# Mutational analysis of a minibinder against a MerR-type domain

The starting design, a helical minibinder of 82 residues, lay with its third helix against an HTH merR-type domain-containing protein from Actinomycetes. Structures were modelled, and computation rather than experiment decided whether each mutation strengthened, weakened or maintained binding.

Target sequence: MAINLSEPVTADLTIQQVARRTGLSESALRYYERIGLIAPVPRDDSSGHRRFPPDLVATVESLACLRGTGMSVQDMRSYVANMRDGDAVDAQQRLFADHAQRLGDEIARLQVRRRYVAAKAALWQARCDGDDAEEQRLIPTIVELGNRLLNQEATDGR

Starting design: MKKLSAEELIELMEKIFEEEKAKGKSYKEASIAVAKALIEYVKENGADKEMIGLIIYLFHKMFGPGSPASKLLSEELRKLAD

Modelled complex:
Amino acid sequence: MAINLSEPVTADLTIQQVARRTGLSESALRYYERIGLIAPVPRDDSSGHRRFPPDLVATVESLACLRGTGMSVQDMRSYVANMRDGDAVDAQQRLFADHAQRLGDEIARLQVRRRYVAAKAALWQARCDGDDAEEQRLIPTIVELGNRLLNQEATDGR
Amino acid sequence: MKKLSAEELIELMEKIFEEEKAKGKSYKEASIAVAKALIEYVKENGADKEMIGLIIYLFHKMFGPGSPASKLLSEELRKLAD
Repeated sequence: MAINLSEPVTADLTIQQVARRTGLSESALRYYERIGLIAPVPRDDSSGHRRFPPDLVATVESLACLRGTGMSVQDMRSYVANMRDGDAVDAQQRLFADHAQRLGDEIARLQVRRRYVAAKAALWQARCDGDDAEEQRLIPTIVELGNRLLNQEATDGR
Repeated sequence: MKKLSAEELIELMEKIFEEEKAKGKSYKEASIAVAKALIEYVKENGADKEMIGLIIYLFHKMFGPGSPASKLLSEELRKLAD
């Protein structure tokens, strides 16, 4: 199945239209402008309201995607700075490779959470069944996974 | 003038970019060459405001926000639309 493209933008959009299109709040869009993550948004002469031309909508869409992956504002600044350079190809590769590694680490941590909860579900099923042998078999695994979760919380809690 | 679809424009931009890369151009140089080719195409063939908006939107999606090529394209095509 082909990947659907977003409806192309051929005209200026209001901040409400951009927010709806990208999933960002209007306040997030104003924040991005305020901190220089996006260029100053042109204002309509008559109303004074922001009008996002097609290039700026494309910019915001790219940033919304990156934010949706959990990319920090600092890393999004690096992304924009590397794009502004035009030849920072190696820096962009490293930025995305590092972020992909961080997501992989997060997946691994989430897998420990899933395994722990699944083992607890199996334990309670064994109790429902009166299966004492299965209950005893599961306990060491649950303890081990619980210890791994506590280590993850200590590291993340920093 | 024939109206190009978003897909046709993407294919054209990719074709030009790959041709420039085959000549040994850097990413920056090749993306600028694509922008210049599109600007010249619009100068020679014309384009309505909707087509110009579409070209600008798609170019920024393909070659990135705020790049030198993207800025060049946007600035020049807006002059042609005004």

The binder's third helix met the target's N-terminal loop and its surface from P54 to E61. The following loop and neighbouring helices reached the target's M83 to V89, while the binder's S74 and R78 bonded to target D55. Each round mutated the template, meaning the best design so far.

## Round 1

F63P replaced a residue in the binder's third helix that grazed target M83. It was predicted to be harmful. The proline made no stable contact, and although binder S67 gained contacts, binder P65 lost the target's T59 and Y79. Proline probably distorted the end of the helix.

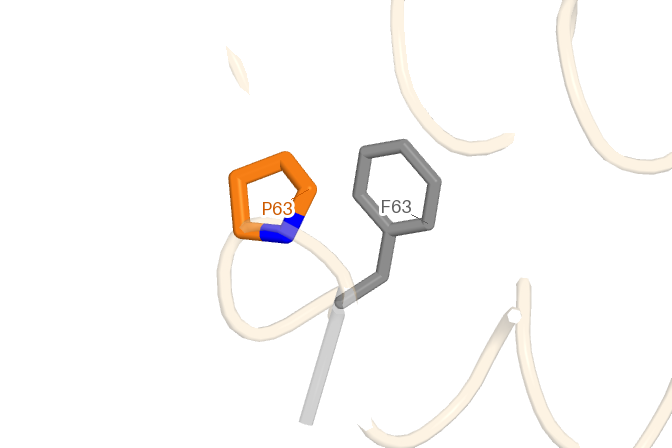
F63P, with the old binder overlaid on the new pose, old side chain gray and new orange; target residues, blue elsewhere, are too distant to appear. Only one of the repeated predictions is pictured each time, with dashes for its possible hydrogen bonds; the text goes by what most predictions agree on, which may be fewer bonds.

## Round 2

S67F enlarged a binder loop residue that brushed the target's M83 and R84. The modelled interface deteriorated. The ring packed against target M83 and G86, but binder Y27 lost target V89, suggesting that the bulk displaced neighbouring structure.

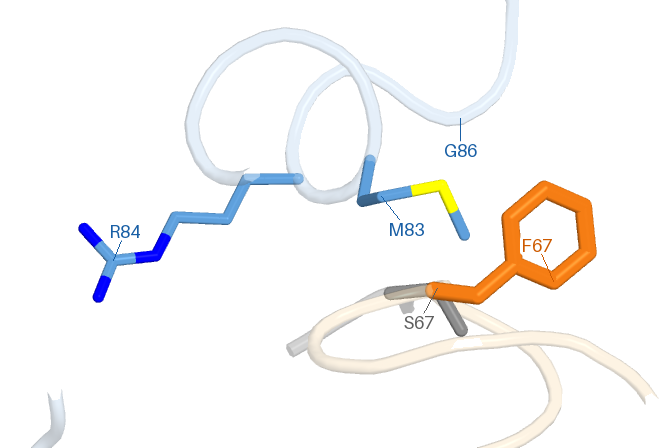
S67F beside target M83, R84 and G86.

## Round 3

K61M+G64I altered a binder lysine that packed on target A58 and paired with target E61, and a loop glycine near target M83. Predicted binding was far weaker. No reliable pose emerged, so the lost charge and lost backbone flexibility both remained possible causes.

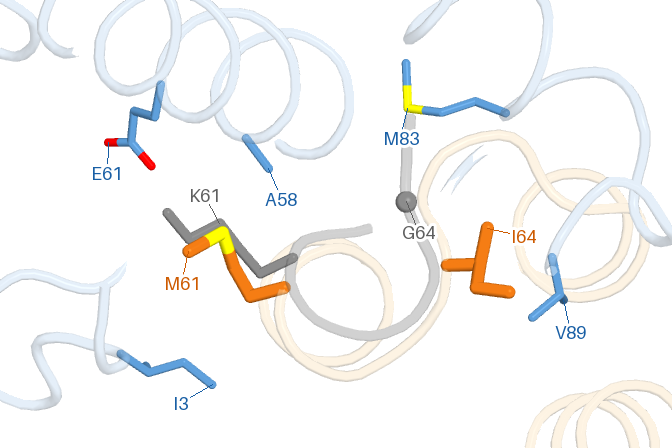
K61M+G64I with target I3, A58, E61, M83 and V89.

## Round 4

Y57D removed a binder tyrosine that touched the target's P8, V9, P54 and A58 and hydrogen-bonded to its R21 and E61. The mutation was predicted to be harmless, and the template was kept. The aspartate held no steady contact and the pose shifted. New hydrogen bonds, from binder H60 to target D55 and binder Y27 to target D87, may have compensated.

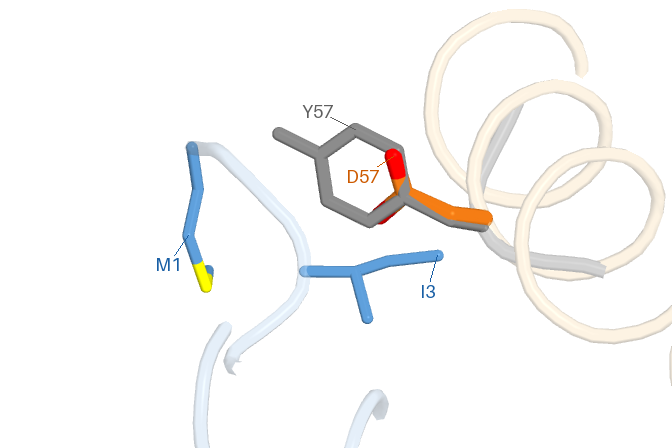
Y57D near target M1 and I3, with the old binder overlaid on the new pose.

## Round 5

H60N+R78Y changed two binder residues at target D55, where the histidine packed and the arginine formed a salt bridge. Predicted binding was essentially unchanged. Both replacements touched D55, and the tyrosine hydrogen-bonded to it, apparently substituting for the charge pair.

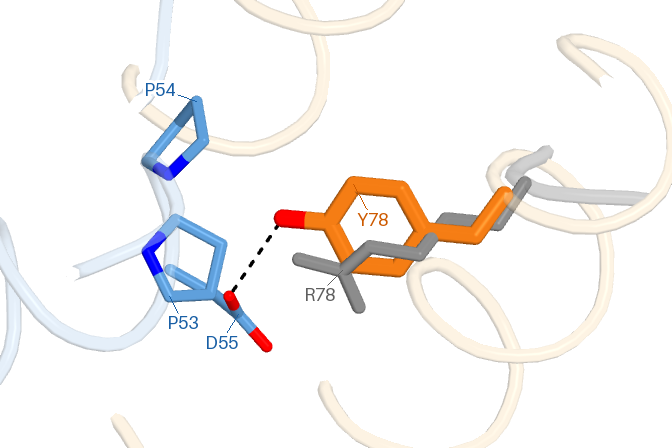
R78Y with target P53, P54 and D55.

## Round 6

H60M placed a nonpolar side chain where the binder's histidine met target D55. This variant was predicted to bind more weakly. Methionine reached target D55 and A58, but binder S74 lost its bond to D55 and binder P68 left target G86. Since asparagine had been tolerated, the site probably preferred polarity.

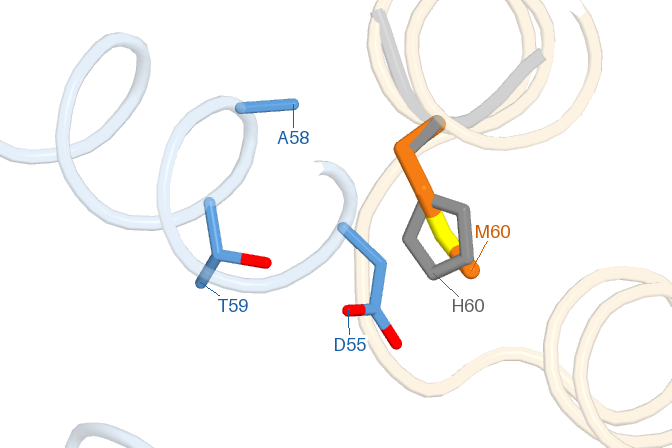
H60M with target D55, A58 and T59.

## Round 7

R78K exchanged the binder's salt-bridge partner for target D55. The modelled interface held steady. Lysine maintained the bridge, so arginine's particular shape seemed dispensable.

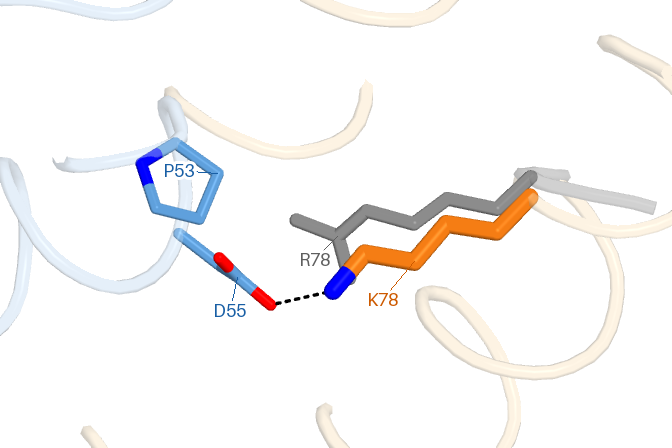
R78K beside target P53 and D55.

## Round 8

K28D+P68S altered two binder residues resting on target G86; the lysine also packed on target D87 and made a backbone hydrogen bond to it. Together they were predicted to be harmful. Neither replacement kept a stable contact, and binder Y27 lost target V89. Repulsion from D87 was plausible, though the mutations were not separated.

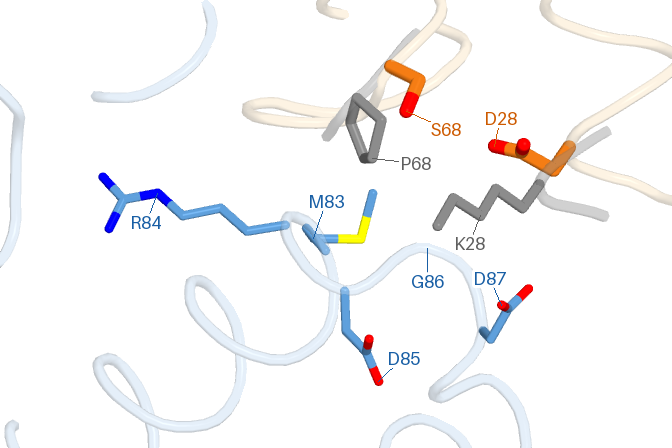
K28D+P68S facing target M83 to D87.

## Round 9

G66A added a methyl group to the binder's loop, which lightly touched the target's M83 and R84. The prediction was neutral. Alanine also grazed target V80, presumably too little to matter.

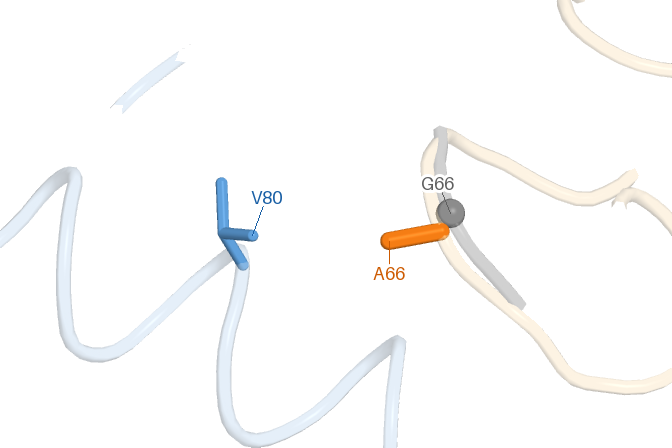
G66A beside target V80.

## Round 10

G64V+S67I put branched side chains at two binder loop positions that skimmed target M83. The modelled interface deteriorated. Isoleucine packed on M83, valine made no lasting contact, and binder H60 gained the target's A58 and T59. However, binder Y27 and K28 lost packing on target G86, D87 and V89, perhaps because the bulkier loop held them away.

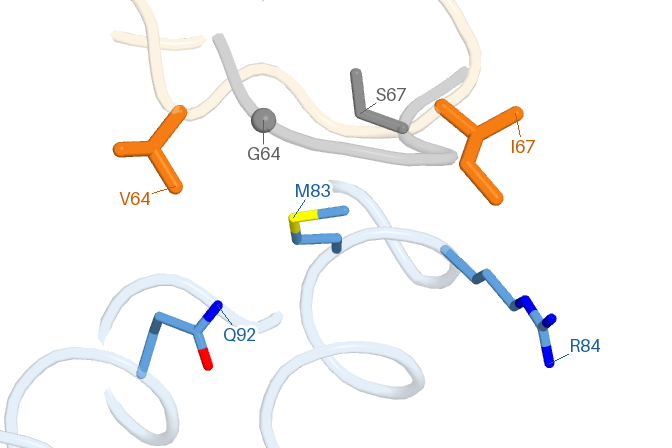
G64V+S67I with target M83, R84 and Q92.

## Round 11

K28Q+G64L replaced the binder lysine on target G86 and D87 and the glycine near target M83. Weaker binding was predicted. Leucine packed on M83, but glutamine made no steady contact and binder P68 lost target G86. Either mutation could have loosened this edge.

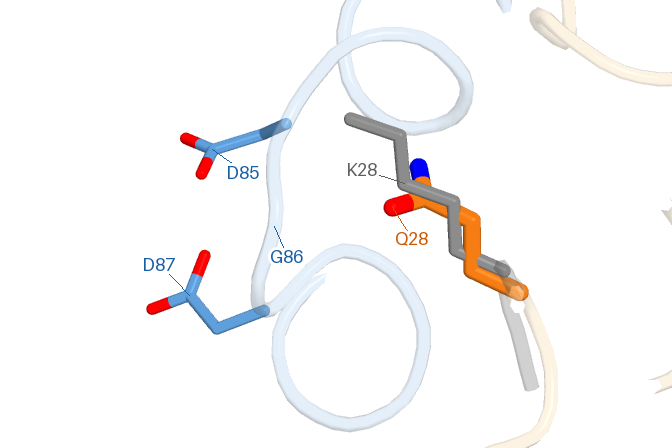
K28Q with target D85, G86 and D87.

## Round 12

P68I+S74H changed two residues in the binder's fourth helix, one resting on target G86 and one hydrogen-bonded to target D55. The pair was predicted to be severely harmful. Without a dependable pose, contacts could not explain why, although both larger side chains might have caused crowding.

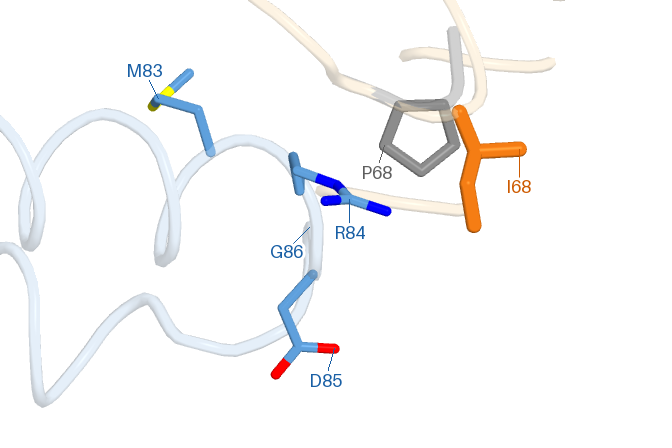
P68I facing target M83 to G86.

## Round 13

S26N+G66F altered binder loop residues that grazed target D87 and target M83 and R84, respectively. The modelled interface neither improved nor deteriorated. Phenylalanine packed on the target's T59, V80 and R84, and binder K28 gained a salt bridge to D87. Binder Y27 lost target V89, possibly offsetting these gains.

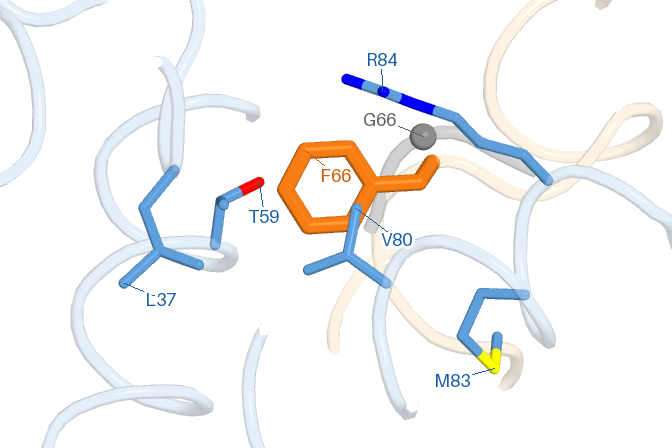
G66F among target L37, T59, V80, M83 and R84.

## Round 14

P65G+R78Y removed the binder proline packed on target T59, Y79 and M83, along with the arginine paired with target D55. The combination was predicted to be harmless. Glycine only brushed T59 and M83, but binder S67 settled onto M83 and tyrosine again bonded to D55, which may have compensated.

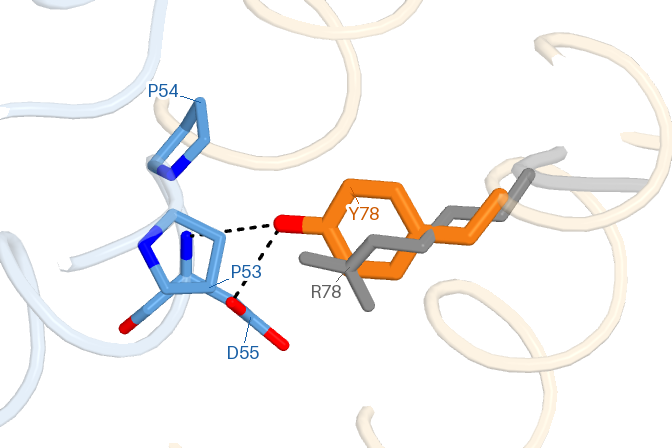
R78Y beside target P53, P54 and D55.

## Round 15

K71Q neutralised a lysine in the binder's fourth helix that had no stable target contact. The variant was predicted to bind more tightly and became the template. Glutamine grazed target R84, and binder S67 packed on target M83. Removing a positive charge near R84 probably eased repulsion.

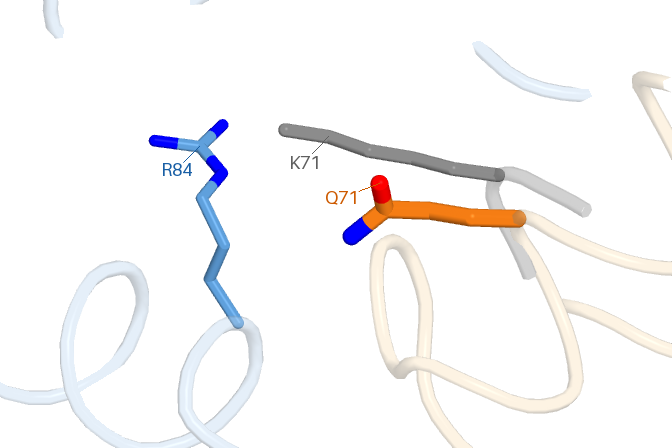
K71Q beside target R84.

## Round 16

S5T changed a residue near the binder's N-terminus that made no steady target contact. Predicted binding stayed level with the K71Q template. Threonine likewise lay outside the interface.

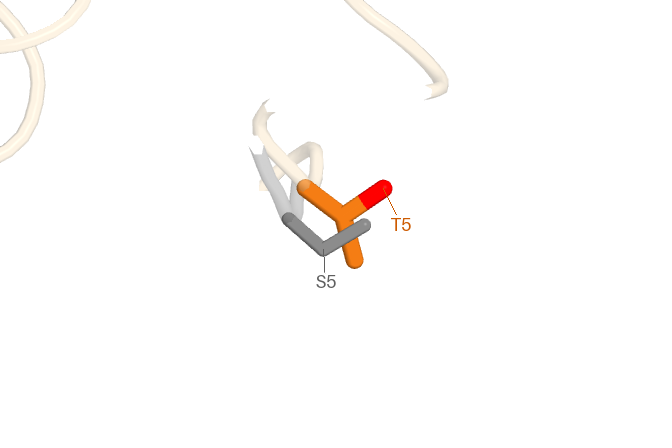
S5T, with no target residue near enough to be drawn.

## Round 17

Y27F+K61H replaced a binder tyrosine that by now had no stable target contact and the lysine engaging target A58 and E61. The modelled interface improved, and both mutations entered the template. Histidine kept A58, hydrogen-bonded to E61 and added the target's A2 and I3, while binder M62 lost I3. Phenylalanine made no steady contact, making histidine the likelier contributor, though neither was tested alone.

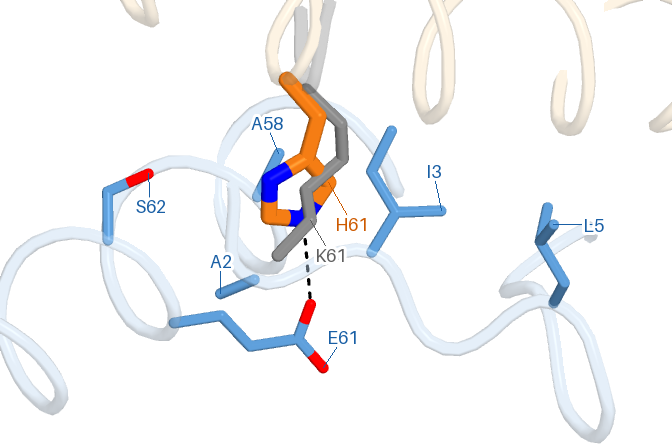
K61H with target A2, I3, L5, A58, E61 and S62.

## Round 18

K28I replaced the binder lysine that packed on target G86 and D87 and now formed a salt bridge with D87. It was predicted to be harmful and was discarded. Isoleucine retained only G86, and the lost charge pair probably outweighed a new contact between binder P65 and target A58.

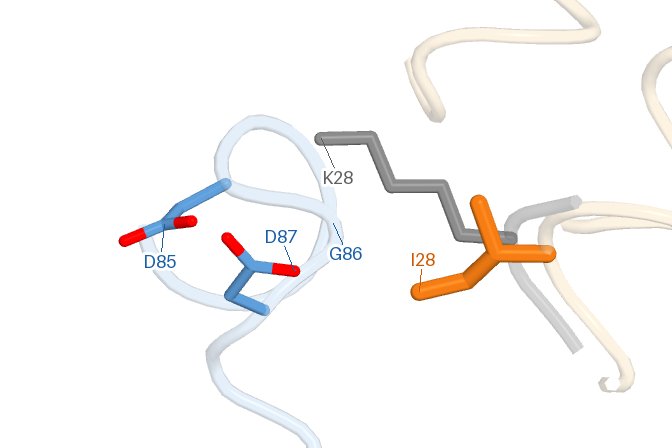
K28I with target D85, G86 and D87.

## The final design and the target's preferences

The best design carried Y27F+K61H+K71Q. It had a confidently modelled interface and was predicted to bind far more tightly than the starting design.

Final design: MKKLSAEELIELMEKIFEEEKAKGKSFKEASIAVAKALIEYVKENGADKEMIGLIIYLFHHMFGPGSPASQLLSEELRKLAD

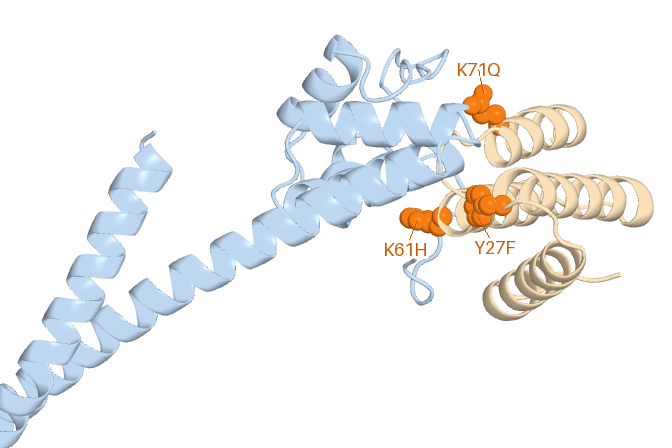
The final complex, with the target pale blue, the binder pale orange and the mutated side chains as orange spheres.

The predictions favored lysine at binder position 28, facing target D87; every variant replacing it fared worse. They also favored neutral glutamine at binder position 71, near target R84, and histidine at 61, between the target's N-terminus and E61, the latter tested only with Y27F. Target D55 was best served by polar partners: histidine or asparagine at binder position 60, serine at 74, and arginine, lysine or tyrosine at 78. Binder Y57 made extensive contacts, yet could be replaced with a shift in pose.

In the binder's loop, positions 65 and 66 tolerated the substitutions tried, whereas small residues were favored at 64 and 67, although 64 was only mutated in pairs. The predictions argued against proline at 63, methionine at 60, the combinations K61M+G64I and P68I+S74H, and hydrophobic bulk that gained target M83 at the expense of contacts from G86 to V89.